User: What surface does this nanobody cover on its target, a bacterial tetratricopeptide repeat protein?

Target: MKIWIMIALVFGFSLTSHAYTNTQPVPRDQAMTYIIKYSGSTTNAGKEKVLNQFDTLIRQHPDDIALRQLYSDLLIVDTRYDKAITQLNIINQDTQVPSLKLMECMLTERIKLPHNICYRDVISLFEKNNLKDFNYLLALHLGESPDFELHKKNWLETHTLSDEQKKVIALNPRALVNTYYP

Starting nanobody: QVQLVESGGGSVQAGGSLRLSCAASGSTSSIWIMGWFRQAPGKEREGVAALFLGDGTSYYADSVKGRFTVSLDNAKNTVYLQMNSLKPEDTALYYCAALPAYFVLRSSGRQLAYWGQGTQVTVSA

Co-folded model of the target and the binder:
């Protein structure tokens, strides 16, 4: 096994290609197993065990943003909002998705942490991306933006709100977060 | 907001087959996973099989791999569980579940999934 064969083994690239194939069980499949096991669990101890297994999976795949989003969703279902914020913060450093940042801001408010800068920042992120959807209207409402009433009026002239959306924009903004993250 | 109706349960002898159906109606465009759970008396509810609607990936519990198949008919918004080589240990109440995608507005969605009322499967020796 001399220099050329060592290069092929460093490539192992037949073997490294093989190794990629072999070393990459689909972490999404394992995450799905945990979501299914969590959904079936009827005890807090069973749920806690599954969440710990998912946390281990995240640590094994720290750069997998889609996986991390699944974990944050499950943490929110389990009302582990502080841990969900940690995951969303990591996600939002990379992805700059306005709706995910808005979720981080809402959860930050839910656990009674300072949130005014967070809402200001997410409003700017929606505007930078030219996103004027209902989530933008929600961000203006939660951030108590002076632009909220004008945008609400304009939205209602061009869109029909669902019953849920009507409830959202009618609620006091400080009550919204506890309604959606109780 | 999403209603799930299971059908196809019944009694069968060991080695037999059954096909369960779960028809979904309502606001189904946000459903991300559809799956089957079962609960035998005195046991915890367990996941049996699930289908990811985005890419068609499927999951099976180890106890049912090779015997059960989950599938989807998009036109009918219906998920099926084909159960072959049934064993007495498969006797349970089978539930369909639909898991919504998580979005900013998850107002009443503290629960992970929408559930059907269940359909009984009984496998006699």

Model: It covers a largely helical surface, with its framework against the target's Ile36, Ser39 and Gly40, CDR2 beside Met32, and CDR3 reaching Asp73 and Val77. Numbering is sequential along each chain, without an antibody scheme. All structures and outcomes here are model predictions, so experiments might show something different.

User: In the binder's CDR3, Arg110 touches target Pro182, and Leu112 touches Tyr38, Ser39, Leu74 and Val77. Is R110I/L112V likely to strengthen binding?

Model: No, it is probably neutral, so the starting design remains the parent. In a shifted pose, Ile110 meets target Ile76 and Val77, while Val112 keeps only Val77. Hydrophobic gains and losses may cancel.

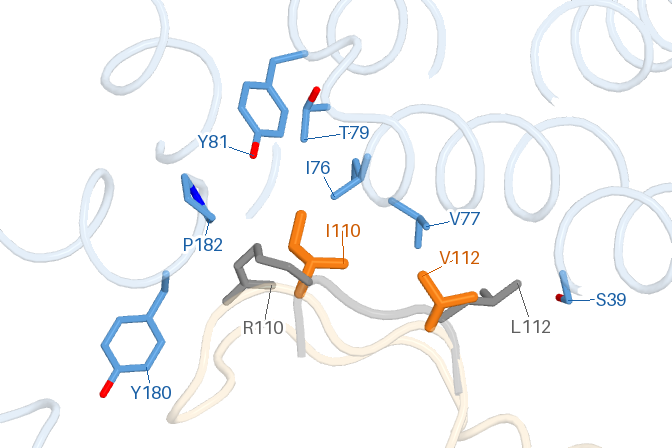
R110I/L112V near target Ile76 and Val77, with old side chains gray, new ones orange and target residues blue. The close-ups each come from a single predicted structure, whose polar contacts are dashed; the text counts only contacts that most of the models share.

User: CDR2's Tyr59 rests on target Met32. What's the likely effect of Y59V/R110I?

Model: Likely a loss in binding, with no reliable pose to inspect. Since R110I was tolerated alongside L112V, suspicion falls on losing the broad tyrosine ring.

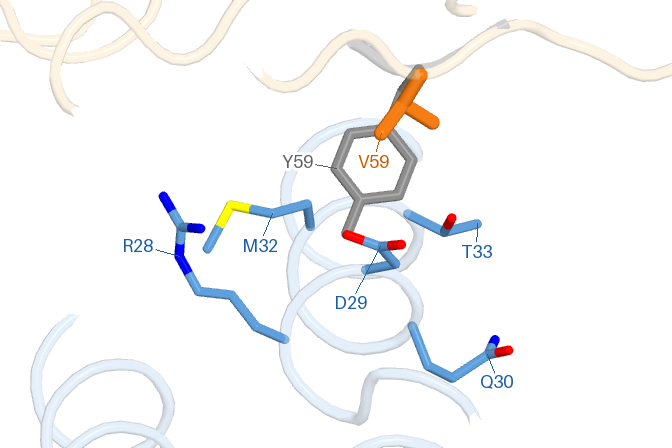
Y59V, laid onto the parent's pose, near target Met32 and Thr33.

User: CDR3's Ala101 has no lasting contact, and Ser107 grazes target Glu164. Which way does A101R/S107A shift affinity?

Model: Upward; affinity likely rises, and this variant becomes the parent. Arg101 forms a salt bridge with target Asp73, while Ala107 makes no steady contact. Charge pairing is a plausible reason, though neither substitution is tested alone.

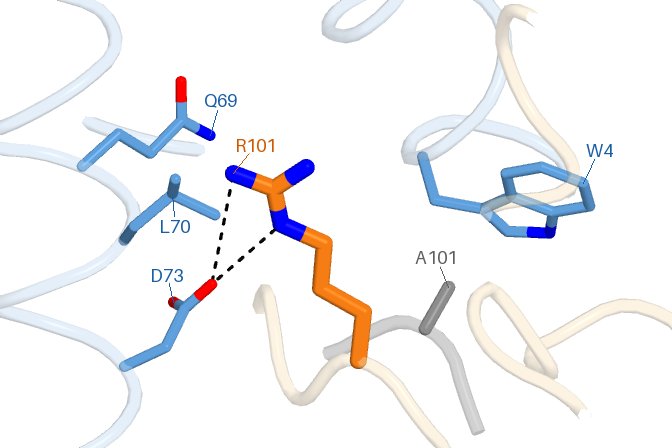
A101R near target Leu70 and Asp73.

User: CDR1's Ser30 is free of the target, and CDR2's Ala50 sits against its Ile36. Does S30T/A50I strengthen, weaken or preserve binding?

Model: It weakens binding, by this estimate, and leaves the pose uncertain. Branched isoleucine may be too bulky where alanine already reaches the target.

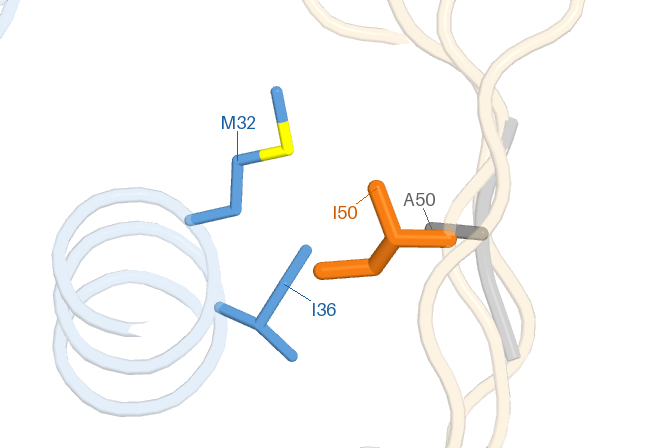
A50I, laid onto the parent's pose, near target Met32 and Ile36.

User: Binder Arg110 now lies against target Thr79. Should S30T/R110E be considered a gain-of-binding variant?

Model: No, predicted binding is about level, and the parent stays. The pose moves and neither new residue holds a contact. Arginine appears dispensable at 110, and tolerance of Thr30 points to A50I as the earlier problem.

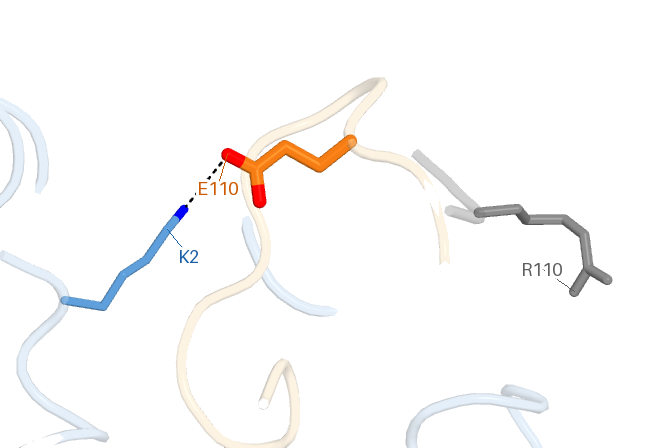
R110E near target Lys2, with the old binder laid onto the new pose.

User: CDR3's Tyr102 leans on target Val77, while Gly109 has no steady partner. Would Y102L/G109A disrupt binding?

Model: No, it is predicted to enhance binding and becomes the parent. The binder repositions, putting Leu102 against target Asp73, to which binder Phe103 gains a backbone hydrogen bond. The Arg101 salt bridge disappears, and Ala109 stays unengaged. Leucine may seat the loop better, or alanine may stiffen it.

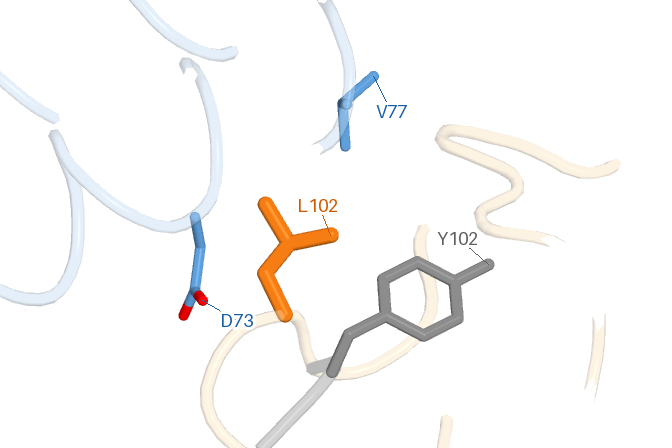
Y102L near target Asp73 and Val77.

User: Binder Phe103 contacts target Gln69 and Asp73, and binder Leu105 contacts the target's Leu102, Met103 and Tyr180. Is F103L/L105D likely to strengthen binding?

Model: No, it probably weakens it. The pose changes, leaving Leu103 on target Met103 and Asp105 just brushing Glu164. A carboxylate seems a poor replacement on a hydrophobic patch, though losing the ring may matter too.

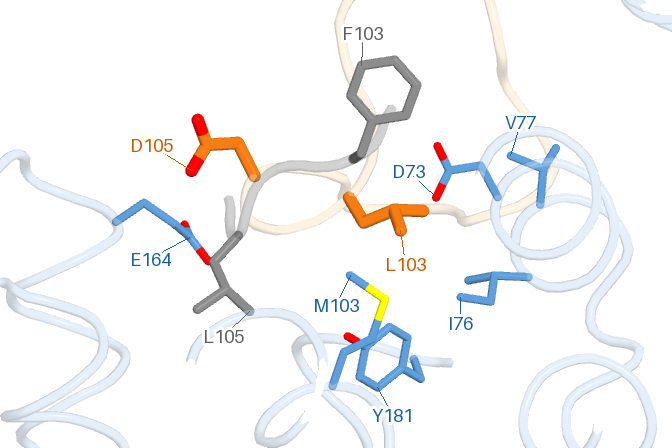
F103L/L105D near target Asp73, Met103 and Glu164, with the old binder laid onto the new pose.

User: CDR1's Trp32 covers target Ile35 and Leu70, and CDR2's Phe52 meets Met32. What's the likely effect of W32F/F52L?

Model: Likely no real change, so the parent stands. Leu52 still reaches target Met32, but Phe32 disengages and some CDR3 contacts go. The contacts don't explain why this costs so little.

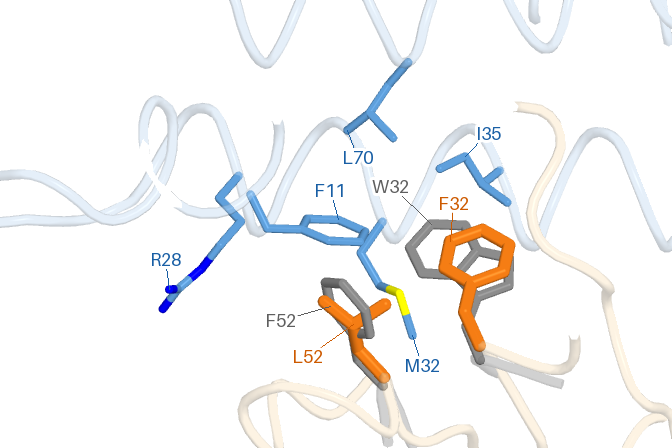
W32F/F52L near target Met32, Ile35 and Leu70.

User: Binder Thr57, in CDR2, hydrogen-bonds to target Arg28, and binder Leu102 touches Asp73. Predict how T57R/L102S shifts affinity.

Model: Downward; affinity likely drops. In an altered pose, Arg57 pairs with target Asp29 but sits near the like-charged Arg28, and Ser102 loses contact. Repulsion and lost packing could both contribute.

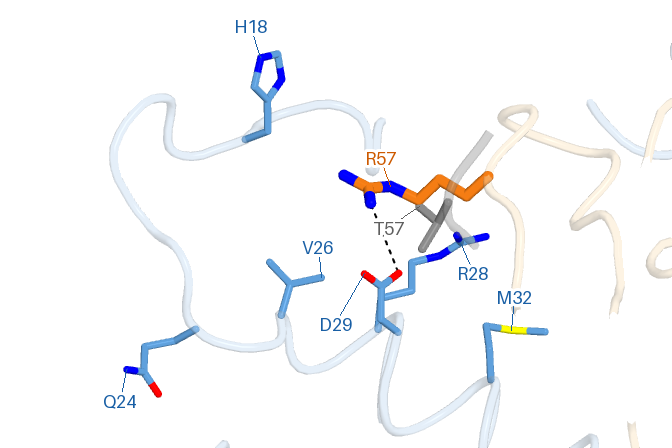
T57R near target Arg28 and Asp29.

User: With binder Phe52 on target Met32 and Thr57 on Arg28, what is your best estimate for F52Y/T57E?

Model: It weakens binding, by this estimate. Tyr52 touches target Arg28 and Met32, while Glu57 bridges to Arg28 but approaches Asp29. With opposite charges adjacent on the target, either charge at 57 may meet repulsion.

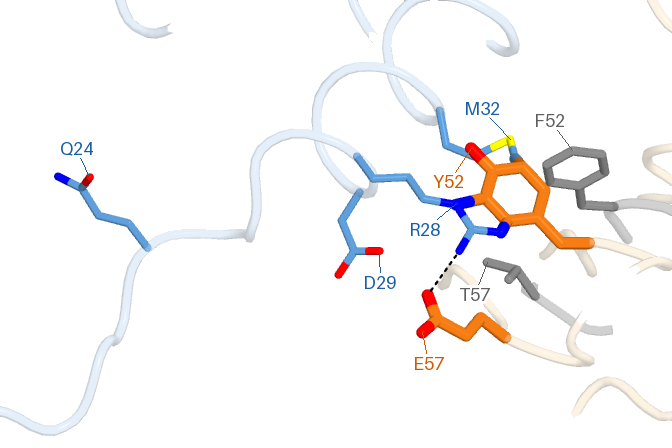
F52Y/T57E near target Arg28, Asp29 and Met32.

User: CDR2's Leu51 lacks a steady contact, and binder Leu102 rests on target Asp73. Is L51F/L102Y a gain-of-binding variant?

Model: No, it is expected to lose binding. Phe51 finds no partner, Tyr102 only skims target Asp73 and Val77, and binder Phe103 leaves Asp73 as the pose shifts. This fits a preference for leucine at 102, without isolating it.

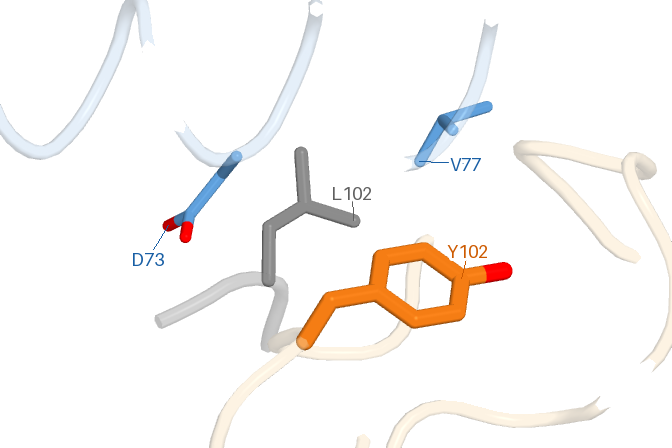
L102Y near target Asp73 and Val77.

User: Binder Tyr59 now lies on target Thr33 and Ile36, while Ala109 remains free. Would Y59M/A109G disrupt binding?

Model: Yes, severely, in the prediction. Met59 touches target Asp29, Met32 and Thr33, but the binder moves and its Phe103 loses Gln69 and Asp73. The ring may steady the pose, and glycine may loosen CDR3.

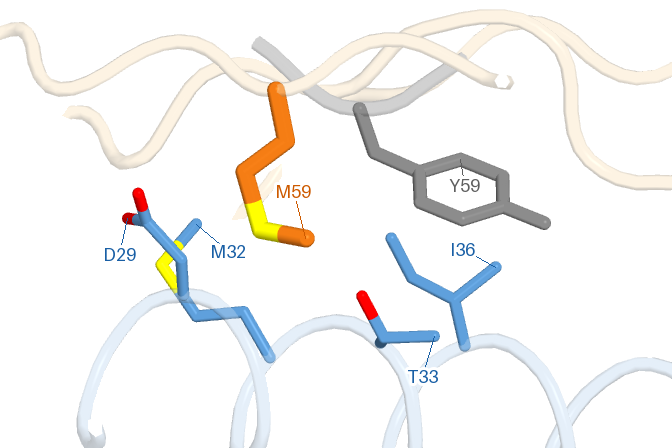
Y59M near target Met32, Thr33 and Ile36.

User: Binder Thr57 bonds to target Arg28, and Ala107 now touches Tyr180. Is T57E/A107S likely to strengthen binding?

Model: No, it probably weakens it greatly. In a displaced pose, Glu57 has no stable partner and Ser107 trades target Tyr180 for a hydrogen bond to Glu164. That bond apparently cannot repay the lost contacts.

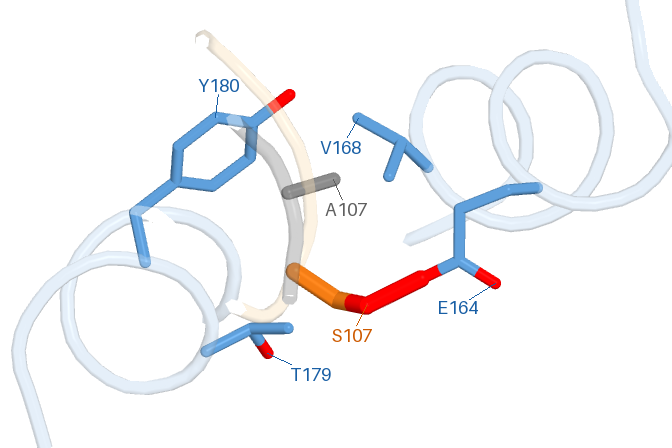
A107S near target Glu164 and Tyr180.

User: Binder Leu102 meets target Asp73, and Leu105 occupies the patch around Met103. What's the likely effect of L102E/L105S?

Model: Likely a loss in binding. The pose shifts and both new residues disengage. Polar side chains probably cannot replace leucine's packing, and target Asp73 may repel glutamate.

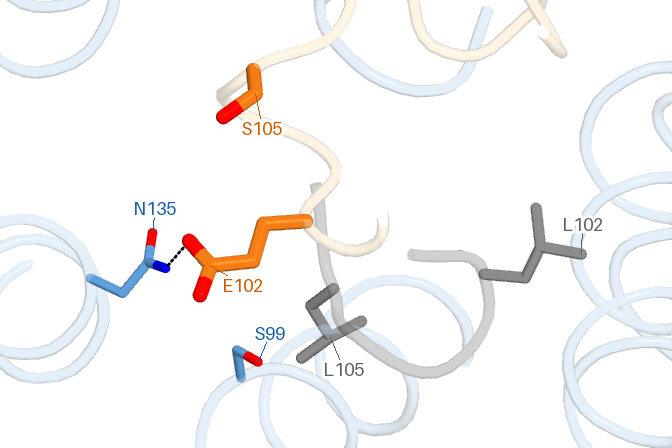
L102E/L105S near target Ser99 and Asn135, with the old binder laid onto the new pose.

User: CDR3's Arg106 grazes target Tyr180, and Leu112 touches Tyr38, Ser39 and Val77. Which way does R106F/L112N move affinity?

Model: Neither way; affinity is likely about unchanged, and the parent stays. Phe106 reaches target Val168, but Asn112 retains only Val77, and binder Leu105 and Ala107 leave Tyr180. These changes may offset each other.

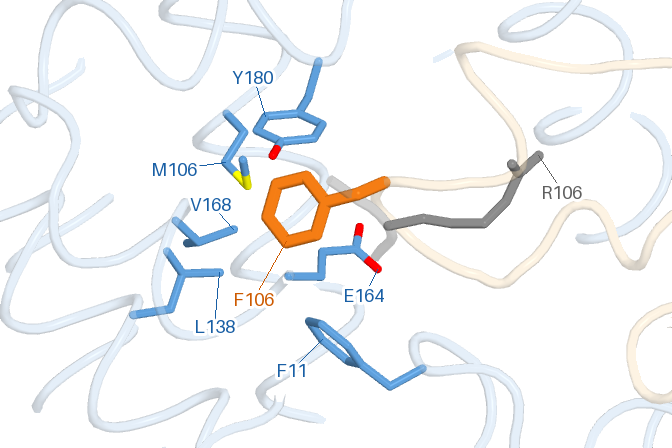
R106F near target Val168 and Tyr180.

User: Binder Phe52 sits on target Met32, and Arg106 just reaches Tyr180. Does F52L/R106L strengthen, weaken or preserve binding?

Model: It strengthens binding greatly, by this estimate, and becomes the parent. The binder resettles with Leu52 on target Val26 and Pro27, and Leu106 against Leu138, Val168 and Tyr180. That hydrophobic cluster plausibly suits leucine better than arginine. F52L earlier appeared in a neutral pair, which hints at R106L, but the two may cooperate.

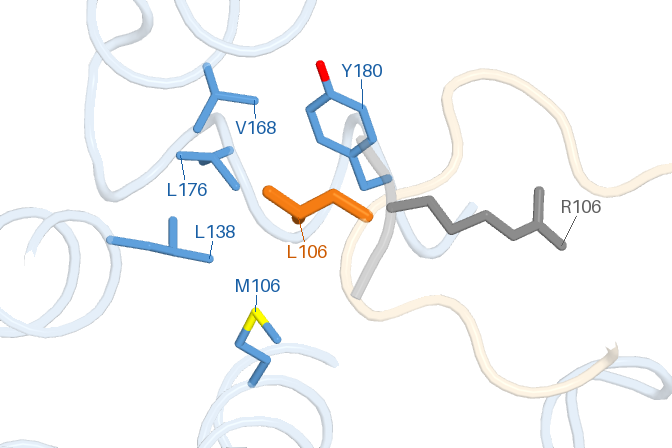
R106L near target Leu138, Val168 and Tyr180.

User: CDR1's Ser29 has no regular contact, and CDR3's Ser108 touches target Tyr180. Should S29G/S108T count as a gain-of-binding variant?

Model: No, it is predicted to lose binding. Neither new residue holds on to the target. Threonine's branch may fit poorly beside target Tyr180, or glycine may loosen CDR1.

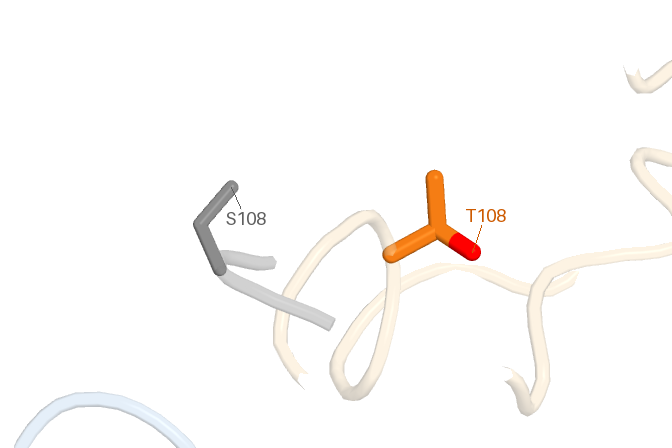
S108T, with the old binder laid onto the new pose and no target residue close enough to draw.

User: Binder Leu52 lies on target Val26 and Pro27, while CDR2's Ser58 has no steady partner. Would L52V/S58T disrupt binding?

Model: Yes, predicted binding suffers. The pose changes, Val52 meets target Tyr20 instead, and Thr58 stays unengaged. Valine may be too short to preserve leucine's fit.

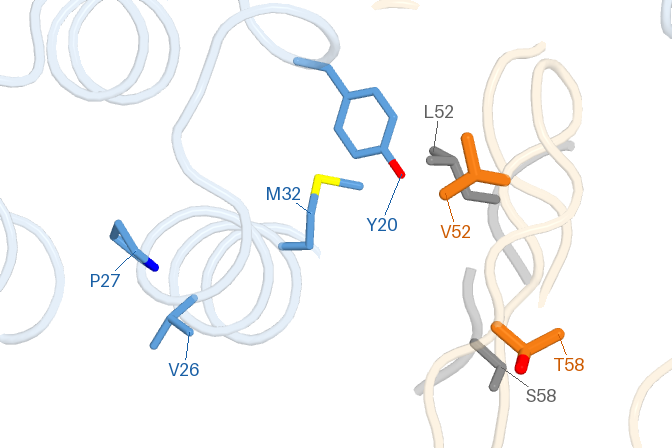
L52V/S58T near target Tyr20, Val26 and Pro27.

User: Which design is best overall?

Model: The one carrying F52L/A101R/Y102L/R106L/S107A/G109A, which has a confidently modelled interface and is predicted to bind far better than the start.

Final nanobody: QVQLVESGGGSVQAGGSLRLSCAASGSTSSIWIMGWFRQAPGKEREGVAALLLGDGTSYYADSVKGRFTVSLDNAKNTVYLQMNSLKPEDTALYYCAALPRLFVLLASARQLAYWGQGTQVTVSA

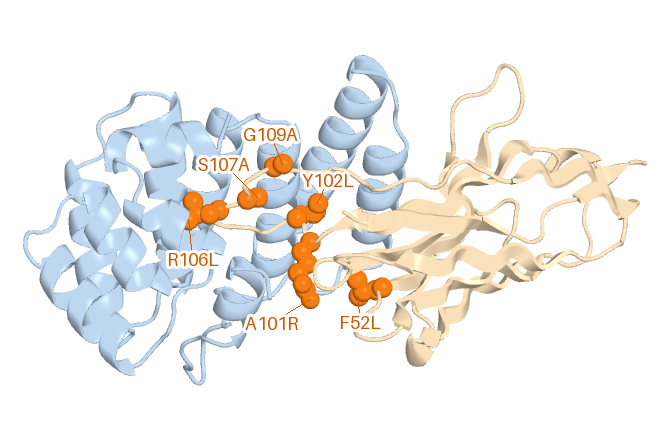
The whole final complex, with the target pale blue, the binder pale orange and side chains that differ from the start as orange spheres.

User: What does this target want from a binder?

Model: The predictions favor hydrophobic packing through CDR3. Binder Leu102 and Phe103 lie against target Asp73, and both form backbone hydrogen bonds with Gln24. Binder Leu105 covers target Met103 and Met106, while Leu106 meets Leu138, Val168 and Tyr180.

Elsewhere, they favor leucine at binder position 52 for target Val26 and Pro27, tyrosine at 59 for Met32, Thr33 and Ile36, and small alanine at 50 beside framework Phe37, both against Ile36. Binder positions 32, 110 and 112 appear more forgiving.

They argue against charge at binder position 57, polar residues at 102 or 105, bulk at 50, and replacing Tyr59, Ala107, Ser108 or Ala109. Because every substitution comes paired with another, each preference remains an inference.